# Replacing side chains in a minibinder against a Nudix hydrolase domain protein

The target is a Nudix hydrolase domain-containing protein from Ammoniphilus.

Target sequence: MAEKIVQENPDQHIYLTFSPDLFSERPDHVLVIPIYEGKLLFTCHSERGWELPGGKIEPGETASQATIRETWEETGATILAPKQIGEYRVESNEQVGFIKAIYLAKVVSIGPRPKGFETDDAALFGLDINTNQPQFSPYMKDIVFASIQKKLGTEIQLPT

Starting binder sequence: MDRAALEELFREGARKEHSMVRAMRSGTPTDEPIESFYRVVMRLADEGNESGELSEAESRVLAALIQLLFQLLAERRRRRRRRRRRRRR

Backbone model:
């Protein structure tokens, strides 16, 4: 319902909303929250560690289609019914950041993880996973993931 | 989309799958069959998501089509990435 603005450091702000009224029509990236049997599906980026799947929306692709593709590429899982639940961007004081659409989606099957992509592994974690541990990506340690976790625990009906 | 249109789109998906598999087995070029298959599968994914009306069986079929499609696309990417790695060393 409300937009949240958090200053991560003197030169950087995160603008985050879970209110559909505020979602952009043309996001640049997707962040995917894939749910399998009540758990979160993470990928392990080769350099950053464990994180939620996501990436850039390709030309000619809808945000929903990007969530399906990125989840499969990074985890081997197939999702259906992706639903945008949020949006954020990270901006410096002088540059507008990329708009990242946050999608919740049901994992319907997990197949072999495809080779030749930037991720090394995939795994399921509880909704309450503590991501402040060294094996987790820095992207899972900011206010965006913490806010997602809070929403999943109290306000959002998980896909069944 | 109404139920009849969705069912026809699933039938089109099956036809495109068959055409693509036949091209692969016969050794004919697969780029156009893959693109045609991609378009139908992504249309099914979008329409199924919007309608909220996919049966469990339809969801399983669609998931299988998505898996096959992306496996084929990924194989093309792996061949291109192997050539780049040789140049880097």

Every structure and binding outcome here is predicted, not measured.

## 1. G48V

Relative to the parent, here the starting design, G48V probably binds the same. The glycine, in binder helix 2, has no steady target contact, and valine only grazes target A81, apparently burying too little surface to matter. The parent stays.

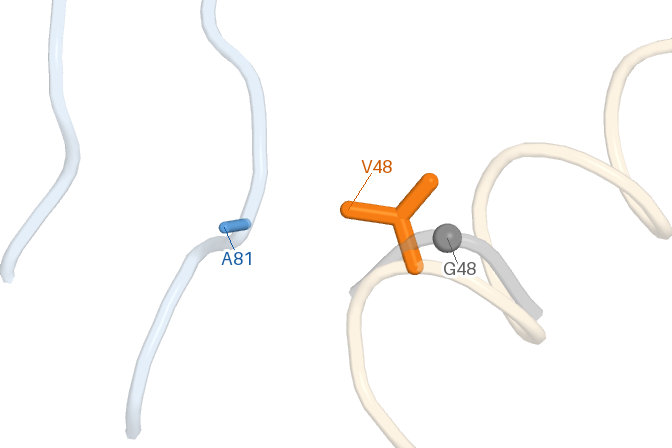
G48V near target A81, with the old side chain gray, the new one orange and target residues blue. Each close-up shows one of several predicted models, with close polar atoms joined by dashes; the discussion ignores those that don't recur across predictions.

## 2. L62R, A74V, R78G

This helix 3 variant is predicted to be far weaker than the parent and is dropped. It cannot be placed reliably on the target. In the parent, binder L62 rests against target L80, A74 meets target W72, and R78 brushes target K115. A charge beside leucine or a helix-loosening glycine could be costly, but neither is tested alone.

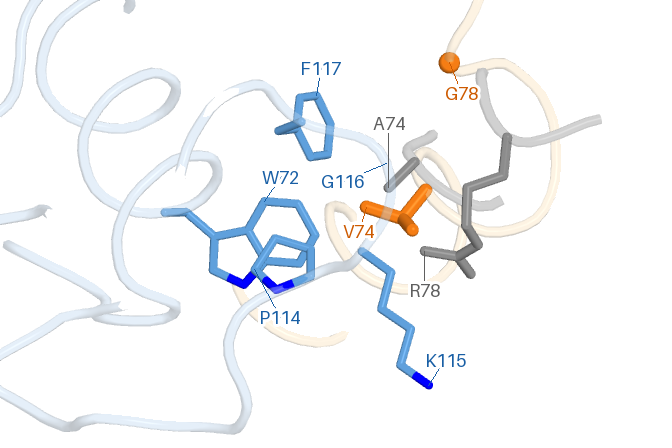
A74V and R78G laid onto the parent's pose, with target W72, K115 and F117.

## 3. Q67K, F70N, R81I

Were the binder to take on these replacements, the predicted result would be a loss of binding, so the parent stays. In its helix 3, Q67 hydrogen-bonds to target S109, F70 lies against target I68, R69 and W72, and R81 grazes target G116. The variant's position is uncertain. Trading the broad phenylalanine ring for a small polar amide is a plausible cause, though unproven.

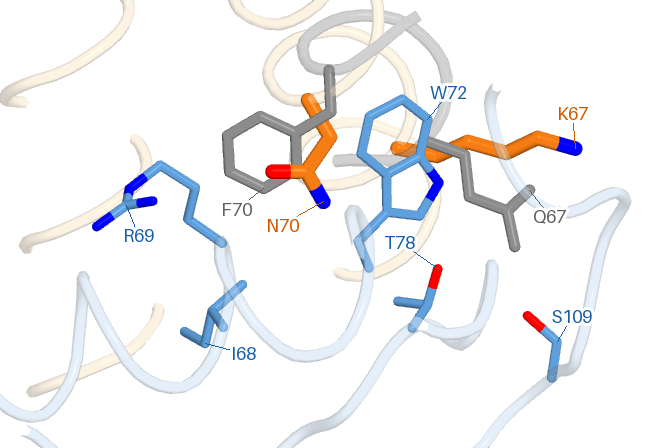
F70N and Q67K with target I68, R69, W72 and S109.

## 4. D46S

Relative to the parent, D46S probably binds the same and is not kept. The helix 2 aspartate hydrogen-bonds to target Q65, while the shorter serine makes no lasting contact. The pose shifts, and binder N49 loses its hydrogen bond to the backbone of target P82. Both bonds seem dispensable, perhaps because water can replace them.

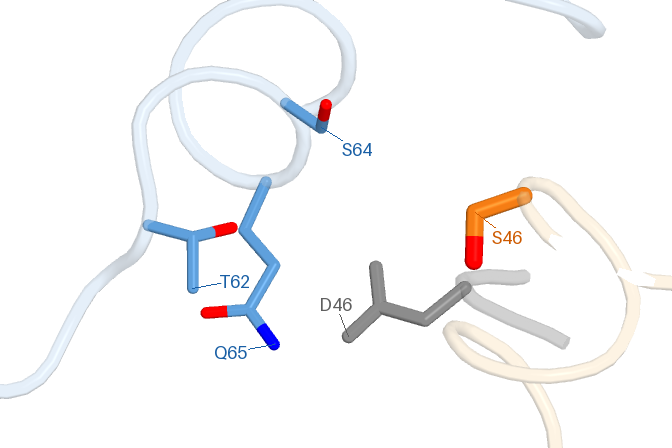
D46S near target S64 and Q65.

## 5. I66T

I66T is predicted to be stronger than the parent and takes its place. Both side chains sit against target T78 from helix 3, but threonine is smaller and the binder settles differently. Binder Y38 now meets target Q65, N49 meets target L80, and A45 forms a backbone-to-backbone hydrogen bond with target A81.

The N49 bond to target P82 is lost, as are the contacts of binder L62 with target L80 and binder A74 with target W72. The gain may come from seating helix 2 better.

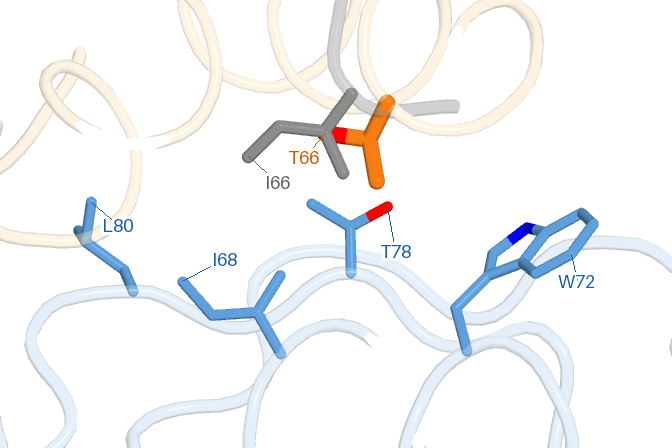
I66T with target I68, W72, T78 and L80.

## 6. H18A, G48V, Q71E

With these replacements, the expected result is a large loss of binding, and no dependable pose emerges. In the parent, H18 in helix 1 has no steady target contact, G48 skims target L80, and Q71 in helix 3 leans on target W72. A negative charge against that ring may be unfavorable, but the other replacements could contribute, since G48V was neutral only before the pose moved. The parent stays.

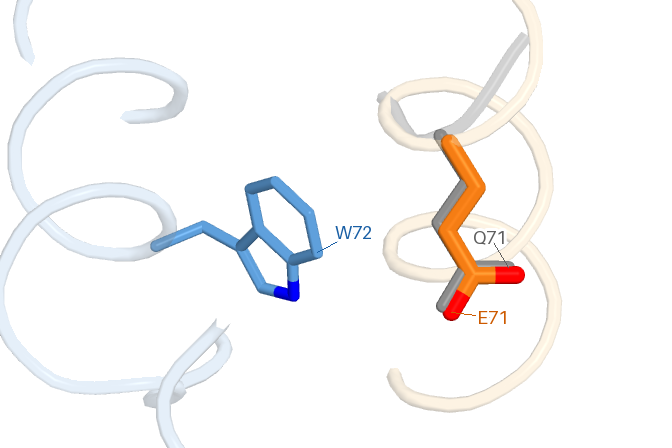
Q71E laid onto the parent's pose, beside target W72.

## 7. N49E

Relative to the parent, N49E probably binds the same and is set aside. Glutamate keeps this helix 2 position against target L80 and adds a salt bridge to target K106, while binder L62 moves from target T78 to L80. The cost of pulling both charges from water may cancel the bridge's benefit.

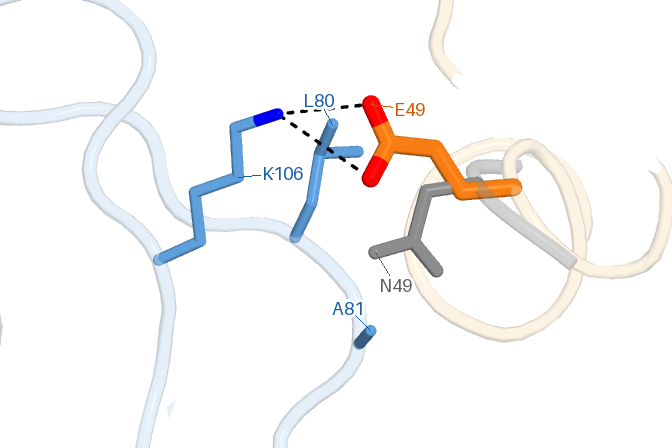
N49E with target L80, A81 and K106.

## 8. L62Q

L62Q comes out weaker than the parent in the prediction and is dropped. Leucine rests against target T78, whereas glutamine hydrogen-bonds to the backbone of target I79. Nonpolar contact along this strand seems worth more than the new bond.

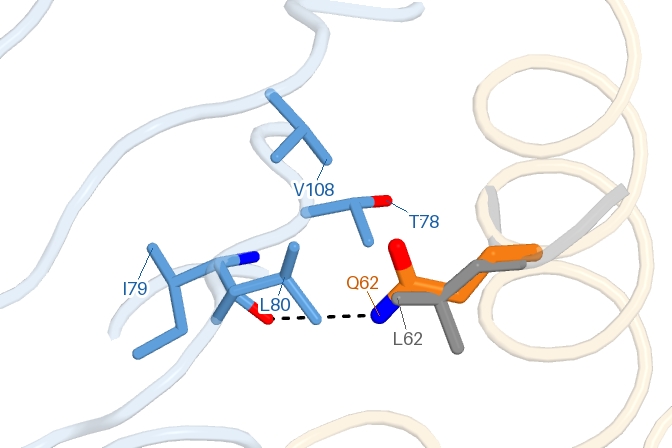
L62Q with target T78, I79, L80 and V108.

## 9. Y38H

Were the binder to take on Y38H, a loss of binding would be expected. The helix 2 tyrosine both lies against target Q65 and hydrogen-bonds to it. Histidine is also aromatic and polar but holds neither contact, probably because it is shorter. Tyrosine stays.

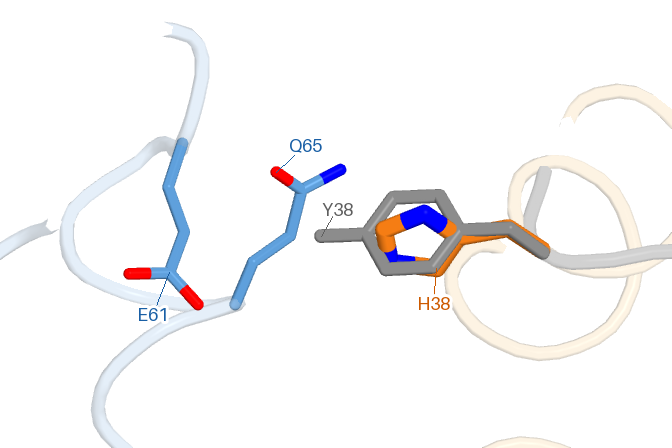
Y38H near target E61 and Q65.

## 10. Y38A

Relative to the parent, Y38A probably binds far worse and is also dropped. Alanine has neither ring nor hydroxyl and likewise loses target Q65. Together, the two variants suggest that tyrosine's reach matters. The contacts do not explain why alanine costs more than histidine.

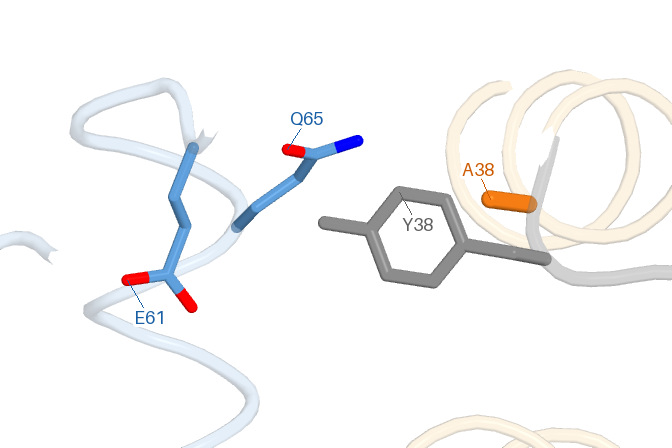
Y38A near target E61 and Q65.

## 11. S59Q

S59Q is computed to be stronger than the parent and is carried forward with I66T. The helix 3 serine hardly reaches target V108, but glutamine settles against it, although binder L62 loses contact with target T78. Glutamine's methylene groups may cover the valine while its amide stays in water.

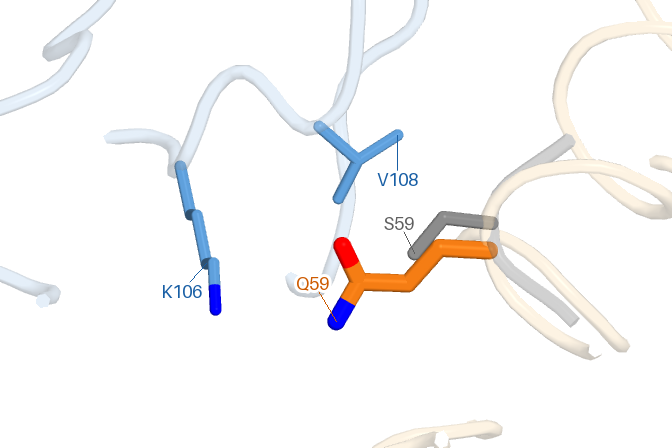
S59Q with target K106 and V108.

## 12. E53D, F70V, Q71R

These replacements would bring a large predicted loss of binding, so the parent stays. Shortening binder loop residue E53 removes its hydrogen bond to target T160. V70 keeps target I68 and W72 but loses R69, and R71 lacks glutamine's contact with target W72.

The pose shifts too. Binder Y38 loses its bond to target Q65, M42 leaves that residue, and A45 leaves target I68. New contacts from binder E35, A45 and L62 to target Q65, A81 and L80, respectively, apparently cannot compensate. No single replacement can be blamed.

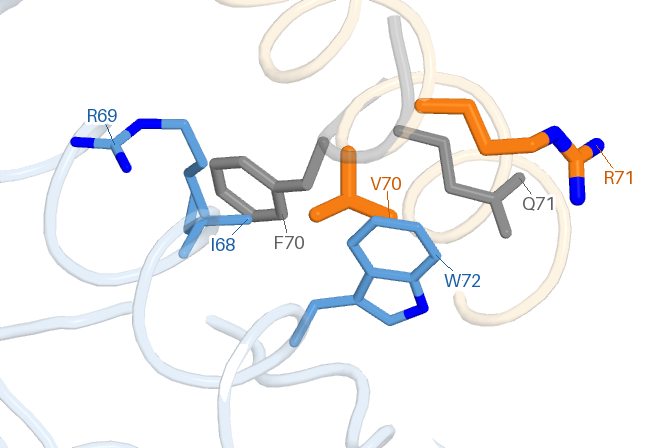
F70V and Q71R, with the parent laid onto the new pose beside target I68, R69 and W72.

## 13. K16F

Relative to the parent, K16F probably binds far worse and is discarded. The helix 1 lysine has no steady target contact, yet the variant cannot be positioned with any certainty. Contacts offer no explanation, though a bulky nonpolar ring might disturb the binder's own fold.

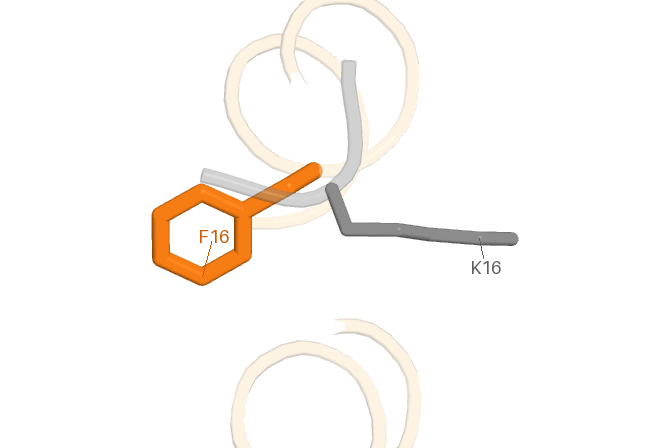
K16F laid onto the parent's pose, with no target residue close enough to draw.

## 14. A5E, S55D, A74V

This variant is predicted to be stronger than the parent, and all three replacements are carried forward. Position 5 in helix 1 and position 55 in a loop have no steady target contact before or after. A74 only brushes target F117, while valine nestles against both F117 and W72, and binder L62 regains target L80.

Extra nonpolar surface against two aromatic rings is the likeliest reason, though A74V is not isolated. Its presence here suggests that L62R or R78G drove the loss in variant 2, albeit in a different parent.

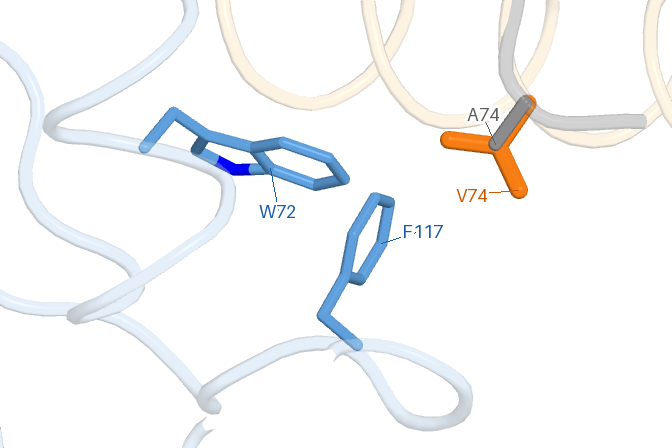
A74V with target W72 and F117.

## 15. M24R, N49E, Q67R

With these replacements, the modelled result is a loss of binding, and the parent stays. Position 24 in helix 1 has no steady target contact either way, and E49 again touches target L80 and pairs with K106. Binder Q67 now rests against target W72 and hydrogen-bonds to it, but arginine only grazes it. Since N49E alone was neutral earlier, Q67R is the natural suspect, though M24R could affect the fold.

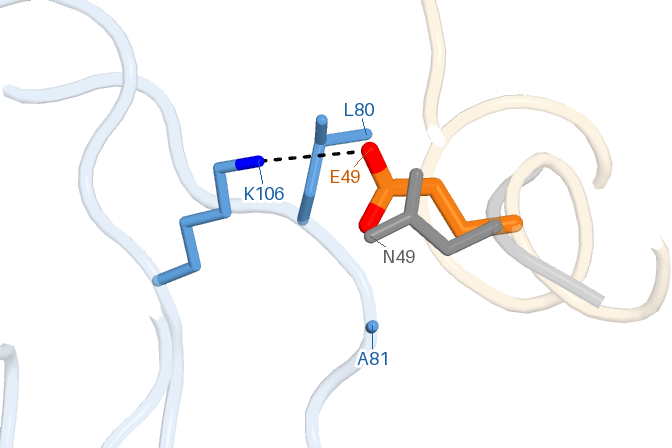
N49E with target L80, A81 and K106.

## 16. E8R

Relative to the parent, E8R probably binds the same and is not kept. Neither side chain makes steady target contact from helix 1, which may be why reversing the charge matters little.

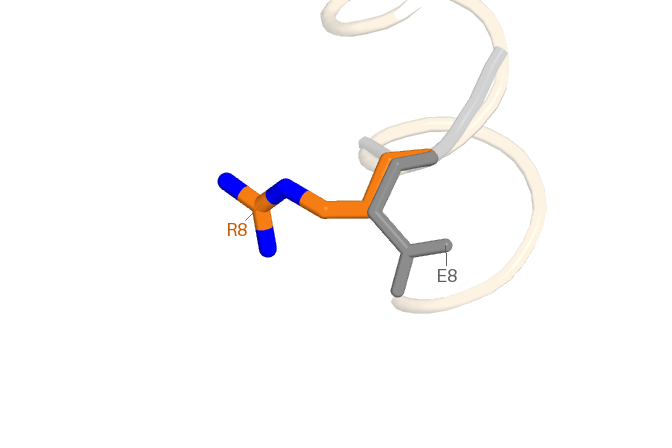
E8R, with no target residue close enough to draw.

## What the target wants from a binder

The best design is variant 14, carrying A5E, S55D, S59Q, I66T and A74V. It is predicted to bind far better than the starting design, with a confidently modelled interface.

Final binder sequence: MDRAELEELFREGARKEHSMVRAMRSGTPTDEPIESFYRVVMRLADEGNESGELDEAEQRVLAALTQLLFQLLVERRRRRRRRRRRRRR

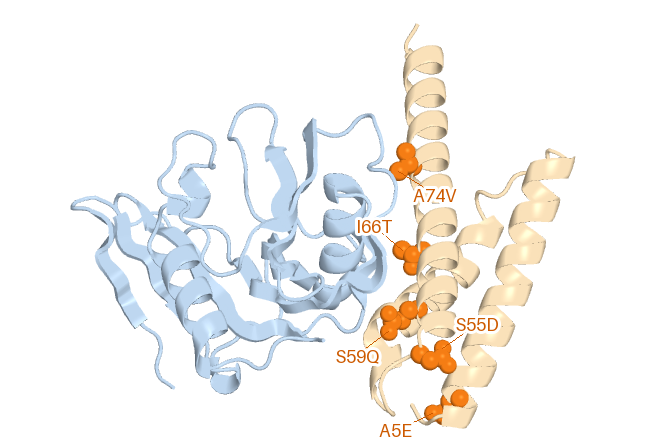
The final complex, with the target pale blue, the binder pale orange and side chains that differ from the start as orange spheres.

On binder helix 2, the predictions favor a long, hydrogen-bonding aromatic, Y38, against target Q65. Nonpolar M42 and A45 cover target I68, and the A45 backbone bonds to target A81.

Along the target's strands, they favor nonpolar L62 against L80, compact T66 against T78, and the reach of Q59 toward V108. Around target W72, the best design uses neutral Q67, aromatic F70 and nonpolar V74, which also meets target F117. At the edges, binder E53 and R78 hydrogen-bond to target T160 and the K115 backbone, and R77 pairs with target E58, though none is tested alone.

The predictions argue against shortening binder Y38, making L62 polar, or placing phenylalanine at 16. Shrinking F70 or adding charge at 67 or 71 also looks risky, but only on evidence from combined replacements. Added polar bonds bring no predicted gain at 49 or 62, where nonpolar contact with the target's strands appears to count for more.